# Tuning a nanobody against a bacterial copper-binding protein

The target is a bacterial copper-binding protein: MKKVILTVALAASTLIAFQACNNGGDNSSSTEIENTDVVPSGTYTGTANKVDPDEKEVYVKTSDGKMLELYFTDQTKLMQNGQTASFDALKEGQNLEVTVEKKGNRLEPMEVNIIQ

The starting nanobody, numbered sequentially rather than by an antibody scheme: QVQLQESGGGLVQAGGSLRLSCAASGRTSRVKPMGWYRQAPGKEREFVATITRLGSTDYADSVKGRFTISRDNAKNTVYLQMNSLKPEDTAVYYCAAGRRNRRRGLREPENYDYWGQGTQVTVSS

Predicted structure:
Amino acid sequence: MKKVILTVALAASTLIAFQACNNGGDNSSSTEIENTDVVPSGTYTGTANKVDPDEKEVYVKTSDGKMLELYFTDQTKLMQNGQTASFDALKEGQNLEVTVEKKGNRLEPMEVNIIQ
Amino acid sequence: QVQLQESGGGLVQAGGSLRLSCAASGRTSRVKPMGWYRQAPGKEREFVATITRLGSTDYADSVKGRFTISRDNAKNTVYLQMNSLKPEDTAVYYCAAGRRNRRRGLREPENYDYWGQGTQVTVSS
């Protein structure tokens, strides 16, 4: 009697080439955000999409769909309800008005105003 | 701050392989993209490869298909597997790390905030 030859097909591990981008995606605080934008100096409105208190960093999703990665400096003024606030007042989901200065390919936040 | 330490450089004959490693230490929460640059004598430092925390890669045309960048985020380490080495690959190889996420311009050295001391790679005929 002839043996039954079971040909096991080699499992093709399809390496998913990561395709470009999550433009405009809403991200939680644990999600790494790699689609950020450099915008002209000016004032923008948006939401705090991700906040990192240890690095004093906020990702702001602007109303026109940009994602700004902002590191606070000693010069950055944070305001809430007309009063100066510490960074810990800044929480994900808040509405913000941010004033930024473009320095090369980076943004420096000059003023951040927590609207809600 | 972040410190970067390269290893794995050396002398190899043309057609050979080397694997470079670069370990980041210190405030590694600031380590976002990692990459490799190289500088041959008398030339400007040039881009070799970059990899983001999510694993997106880019390569200089001169190394595409021969070099593979990878990273281990748990170890804060980036690797460069260099195959089919040519004499023109001879250079000091520098590890770089940036603190900002970017989708564009990762070939530009100004997107990298931390630099290693370099490791020599010499490819002989």
């Amino acid at each position: 009697m002839k043996k039954v030859i079971l040909t096991v097909a080699l499992a093709a591990s399809t390496l998913i080439a990561f395709q470009a981008c999550n433009n405009g995606g809403d991200n939680s605080s644990s999600t790494e955000i790699e689609n950020t934008d450099v915008v002209p100096s000016g004032t923008y409105t948006g939401t705090a999409n991700k906040v990192d208190p240890d690095e004093k960093e906020v990702y702001v999703k602007t109303s026109d769909g940009k994602m700004l990665e902002l590191y606070f400096t000693d010069q950055t003024k944070l305001m809430q309800n007309g009063q100066t606030a510490s960074f810990d007042a800044l929480k994900e989901g808040q509405n913000l008005e941010v004033t930024v200065e473009k320095k090369g390919n980076r943004l420096e936040p000059m003023e951040v105003n927590i609207i809600q | 701050q972040v410190q970067l330490q390269e290893s794995g450089g050396g002398l190899v004959q043309a057609g050979g392989s080397l694997r470079l490693s670069c370990a980041a230490s210190g405030r590694t929460s600031r380590v976002k993209p990692m990459g490799w640059y190289r500088q041959a004598p008398g030339k400007e430092r040039e881009f070799v490869a970059t990899i983001t925390r999510l694993g997106s890669t880019d390569y200089a045309d001169s190394v595409k298909g021969r070099f593979t960048i990878s990273r281990d985020n748990a170890k804060n380490t980036v690797y460069l597997q260099m195959n089919s080495l040519k004499p023109e690959d001879t250079a000091v190889y520098y590890c770089a790390a940036g603190r900002r996420n970017r989708r564009r311009g990762l070939r530009e050295p100004e997107n990298y905030d931390y630099w290693g001391q370099g490791t020599q790679v010499t490819v002989s005929s």

Every structure and effect described here is predicted, and none is measured.

## 1. R103->H

The starting binder has no reliable placement on the target, so its contacts are unknown. What consequence does R103->H, in CDR3, have for binding?

Essentially none is predicted. The placement stays uncertain, and the start remains the current lead.

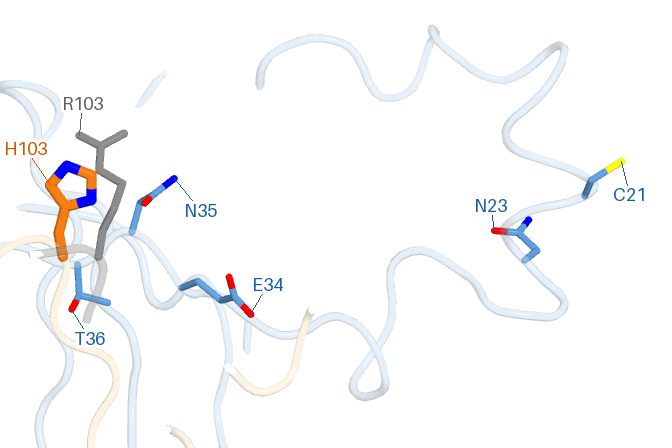
R103->H near target E34, N35 and T36, with the old side chain gray, the new one orange and target residues blue. In every panel, a dashed line is a polar contact in that particular model; some don't hold up in repeat predictions, and the text doesn't count them.

## 2. R30->T

Suppose R30->T replaces a CDR1 arginine, also without known contacts. What happens to binding?

Predicted binding stays about the same. No clear interface emerges, and the mutation is dropped.

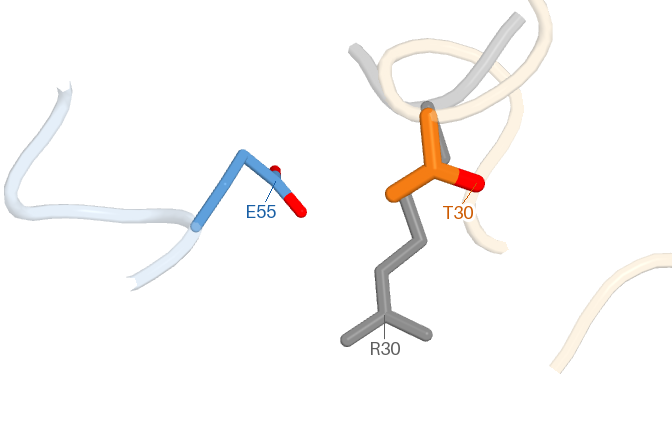
R30->T near target E55.

## 3. R30->L/S56->T

Is there any binding penalty from R30->L/S56->T, which alters CDR1 and CDR2 together?

Yes, a penalty is predicted. Without a trustworthy placement, contacts cannot explain it, and neither mutation is kept.

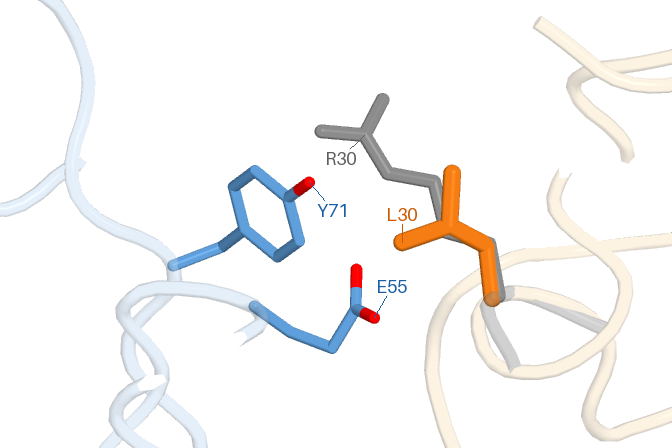
R30->L near target E55 and Y71, with the old binder overlaid on the new pose.

## 4. R103->L

Briefly, what does R103->L, trading a CDR3 charge for a hydrophobic side chain, do to binding?

It has no appreciable predicted effect. The binder still lacks a dependable placement, and the current lead stands.

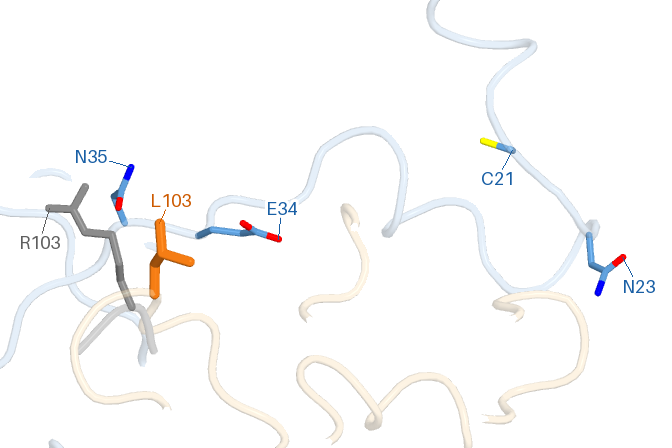
R103->L near target E34 and N35.

## 5. L54->S/R100->Y

Neither L54 in CDR2 nor R100 in CDR3 has known partners. Does L54->S/R100->Y improve binding, or is it a liability?

It improves predicted binding and becomes the current lead, now with a defined interface. Binder S54 hydrogen-bonds to target E34, while binder Y100 rests against target E69, Y71 and R106. Tyrosine may suit this patch by avoiding repulsion from target R106, although either mutation could be responsible.

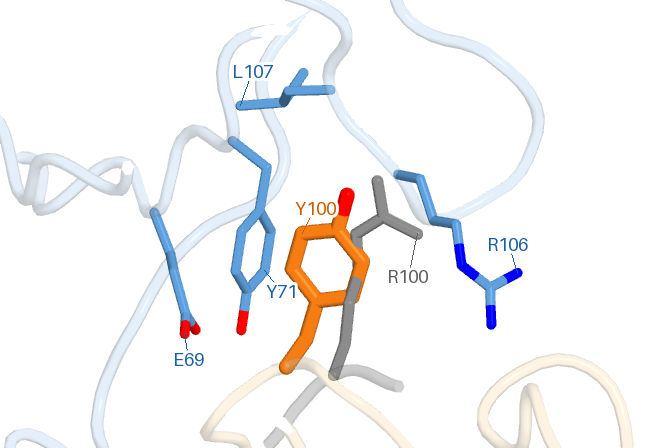
R100->Y among target E69, Y71, R106 and L107.

## 6. S29->A/S54->L

Binder S29, in CDR1, hydrogen-bonds to target E55, as binder S54 does to target E34. Does S29->A/S54->L improve binding?

Yes, in the prediction, and both are carried forward. The alanine touches target E55, and the restored leucine lies against target E32 and E34. Added packing may outweigh the lost hydrogen bonds.

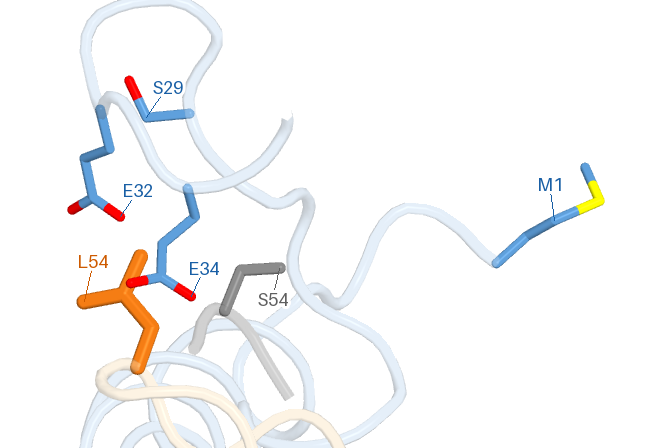
S54->L near target E32 and E34.

## 7. G98->S

G98 in CDR3 makes no lasting target contact. What consequence does G98->S have?

Predicted binding becomes stronger, and the mutation is kept. Serine makes no lasting contact here either, while binder R103 trades bonds to target T36 and D37 for packing against target E34. These contacts do not explain the gain, but replacing a flexible glycine may steady the loop.

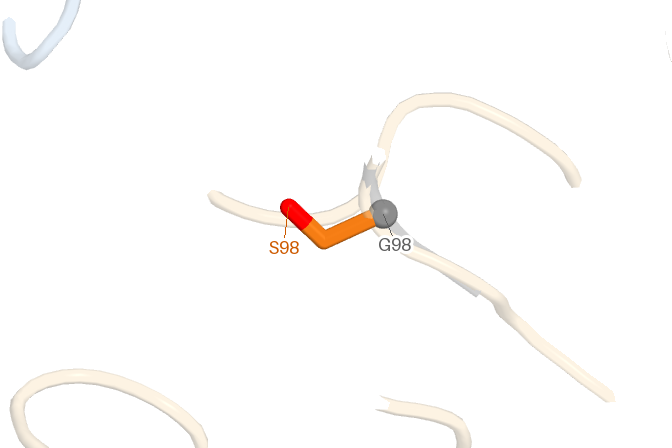
G98->S, with no target residue close enough to draw.

## 8. A29->S

Binder A29 leans on target E55. If A29->S brings serine back, what happens?

Predicted binding increases, making this the current lead. The hydroxyl again bonds to target E55. The binder also shifts: its R99 and L54 gain hydrogen bonds to target E55 and E34 respectively, while its R30 loses contacts. The benefit may come from both the hydroxyl and the repositioning.

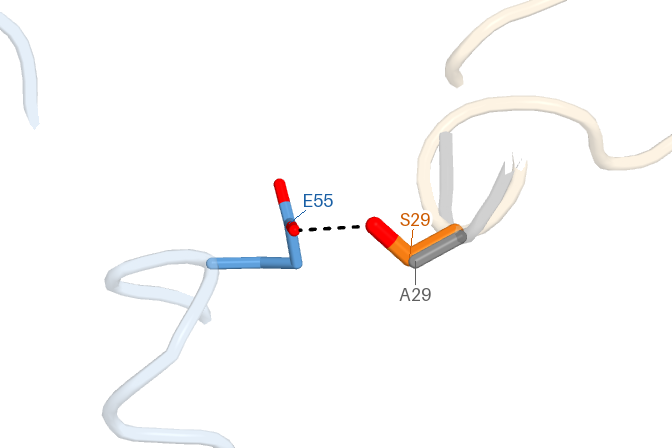
A29->S near target E55, with the old binder overlaid on the new pose.

## 9. N101->A

N101 in CDR3 hydrogen-bonds to target E32 and Y59 and has a backbone bond to target E69. Is there any penalty from N101->A?

None; it is a predicted bonus and joins the current lead. Alanine keeps only the backbone bond, while binder K32 gains a salt bridge to target E57 and binder R103 loses one to target E34. A small side chain may leave room for the lysine.

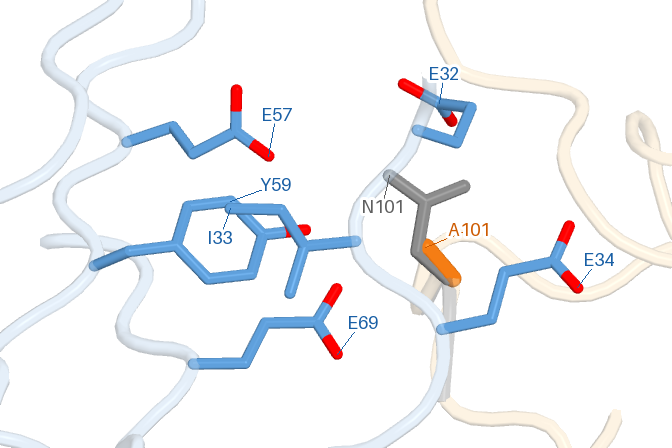
N101->A among target E32, E57, Y59 and E69.

## 10. R102->N/G105->T

In CDR3, R102 contacts target T36, V38, E69 and N105, while G105 grazes target N105. What does R102->N/G105->T do to binding?

It impairs predicted binding and is discarded. Asparagine still bonds to target T36 and E69 but loses target V38 and N105. Threonine presses against target N105, which loses its bond to binder R104. Shorter reach or added bulk could be the cause.

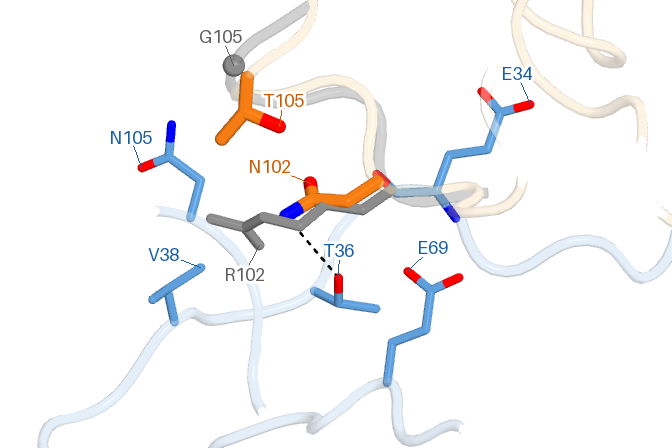
R102->N/G105->T near target T36, V38 and N105, with the old binder overlaid on the new pose.

## 11. A101->K

Binder A101 holds target E69 only through a backbone bond. Is A101->K an improvement or a liability?

It is a predicted liability, so alanine stays. The new lysine forms a salt bridge with target E57, but binder K32 loses its bridges to target E32 and E57. The two lysines probably compete for one acidic patch.

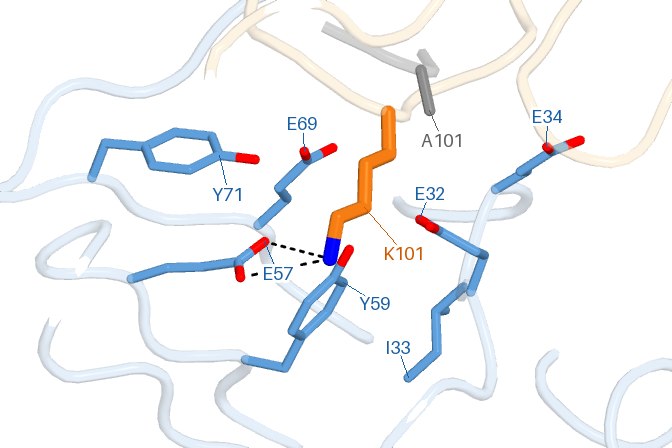
A101->K among target E32, E57 and E69.

## 12. R102->N/R103->L

Binder R102 reaches target T36, V38, E69 and N105, and binder R103 lies along target E34 and N35. Does R102->N/R103->L improve binding?

No, predicted binding is far worse, and both arginines stay. Asparagine loses target T36 and V38, while leucine retains only packing against target E34. Removing two positive charges beside an acidic loop probably adds to the cost, though the mutations' shares cannot be separated.

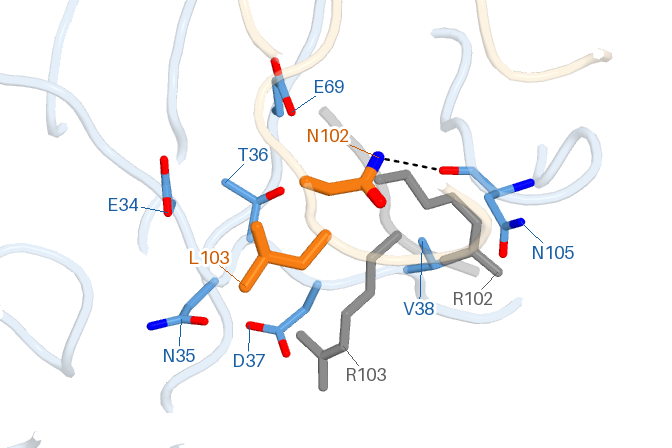
R102->N/R103->L near target E34, N35, T36 and V38.

## 13. R30->Y/Y100->R

Binder R30 forms a salt bridge with target E55, and binder Y100 sits against target E69, Y71 and R106. What consequence does R30->Y/Y100->R have?

Predicted binding becomes much weaker, and the design is dropped. Binder Y30 only brushes target E55, which also loses bonds to binder R27 and S29. Binder R100 keeps the packing and bonds to target L107, but puts a positive charge beside target R106. Both changes plausibly hurt.

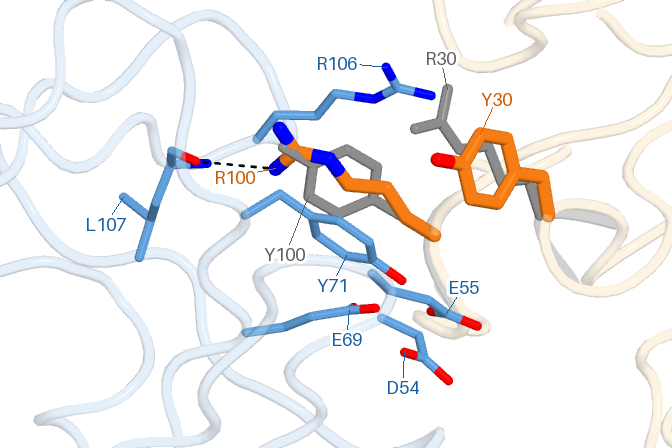
R30->Y/Y100->R near target E55, E69, Y71 and R106.

## 14. D113->W

D113 in CDR3 forms a salt bridge with target R106. What happens on introducing D113->W?

Predicted binding decreases sharply, so aspartate stays. Tryptophan lies against target R106, the binder shifts, and a hydrogen bond that binder S98 now makes to that arginine disappears. Bulk apparently cannot replace the charge pair.

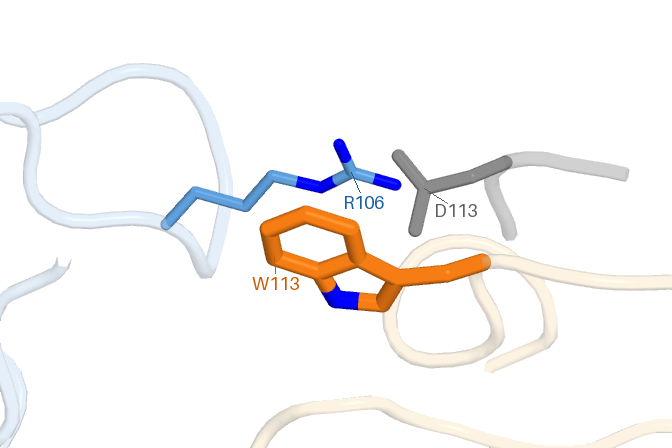
D113->W beside target R106.

## 15. Y100->M

Binder Y100 nestles against target E69, Y71 and R106. Is there any penalty from Y100->M?

Yes, one is predicted, and tyrosine is retained. Methionine touches the same residues, but binder R102 and R104 lose hydrogen bonds to target N105. The rigid ring may support the loop better than a flexible chain.

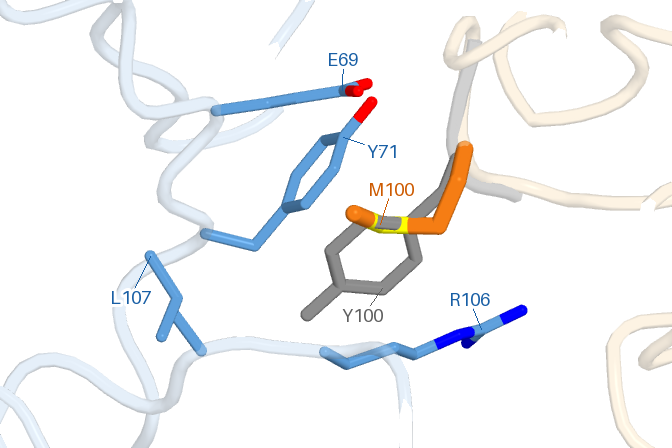
Y100->M among target E69, Y71, R106 and L107.

## 16. N111->Q

N111 in CDR3 touches target N105 and has a backbone bond to target R106. In brief, how does N111->Q affect binding?

It impairs predicted binding and is not kept. Glutamine preserves both contacts, and binder R53 gains a backbone bond to target E34, so the contacts leave the loss unexplained.

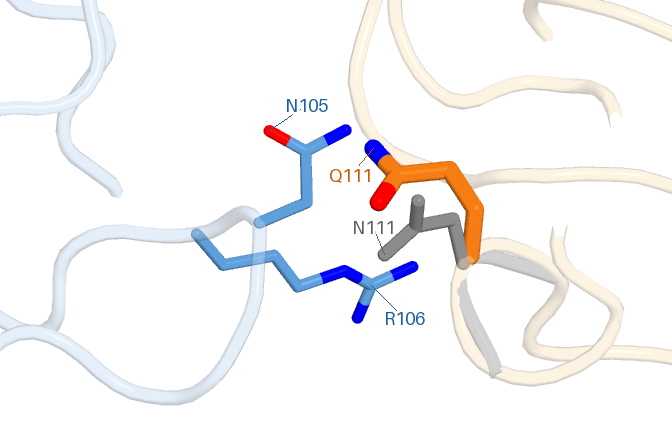
N111->Q near target N105 and R106, with the old binder overlaid on the new pose.

## 17. A101->I/R103->D

Binder A101 bonds to target E69, and binder R103 contacts target E34 and N35. Does A101->I/R103->D help, or is it a liability?

It is a severe predicted liability. Isoleucine adds packing against target I33, Y59 and E69, but binder K32 loses its bridge to target E32. Aspartate bonds only to target N35, and binder T52 lets go of target E34. Crowding and repulsion from the acidic loop may both contribute.

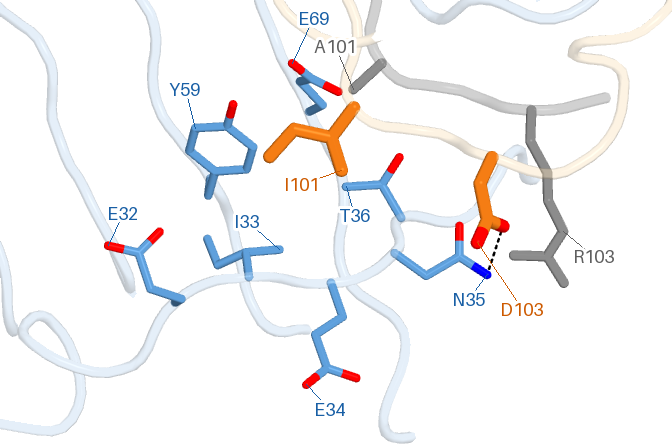
A101->I/R103->D near target I33, E34, N35, Y59 and E69.

## What this target wants

Design 9 is the best overall, with far better predicted binding than the start. Its net mutations are G98->S/R100->Y/N101->A, since binder positions 29 and 54 return to their original residues.

Its sequence: QVQLQESGGGLVQAGGSLRLSCAASGRTSRVKPMGWYRQAPGKEREFVATITRLGSTDYADSVKGRFTISRDNAKNTVYLQMNSLKPEDTAVYYCAASRYARRRGLREPENYDYWGQGTQVTVSS

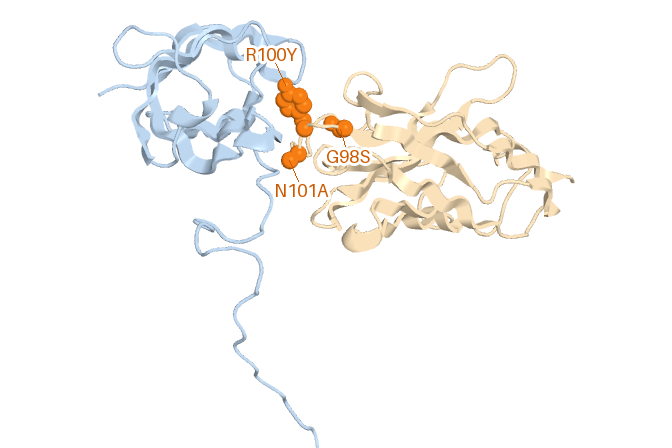
The final complex, with the target pale blue, the binder pale orange and side chains that differ from the start as orange spheres.

The predictions favor positive and polar side chains facing the target's glutamates: binder R27, S29, R30 and R99 around target E55, and binder K32 between target E32 and E57. In CDR2, T52, R53 and L54 cover target E32 and E34.

In CDR3, they favor serine at 98, an uncharged aromatic ring at 100 and a small residue at 101. Arginines at 102 and 103 appear suited to the target's acidic loop, though that evidence comes from paired mutations. Binder N111 and D113 engage target N105 and R106, with aspartate supplying the complementary charge.

The predictions argue against crowding binder position 101, lengthening 111, placing positive charge beside target R106 or breaking that residue's salt bridge. A new contact can cost more than it gains when it displaces those its neighbors already make.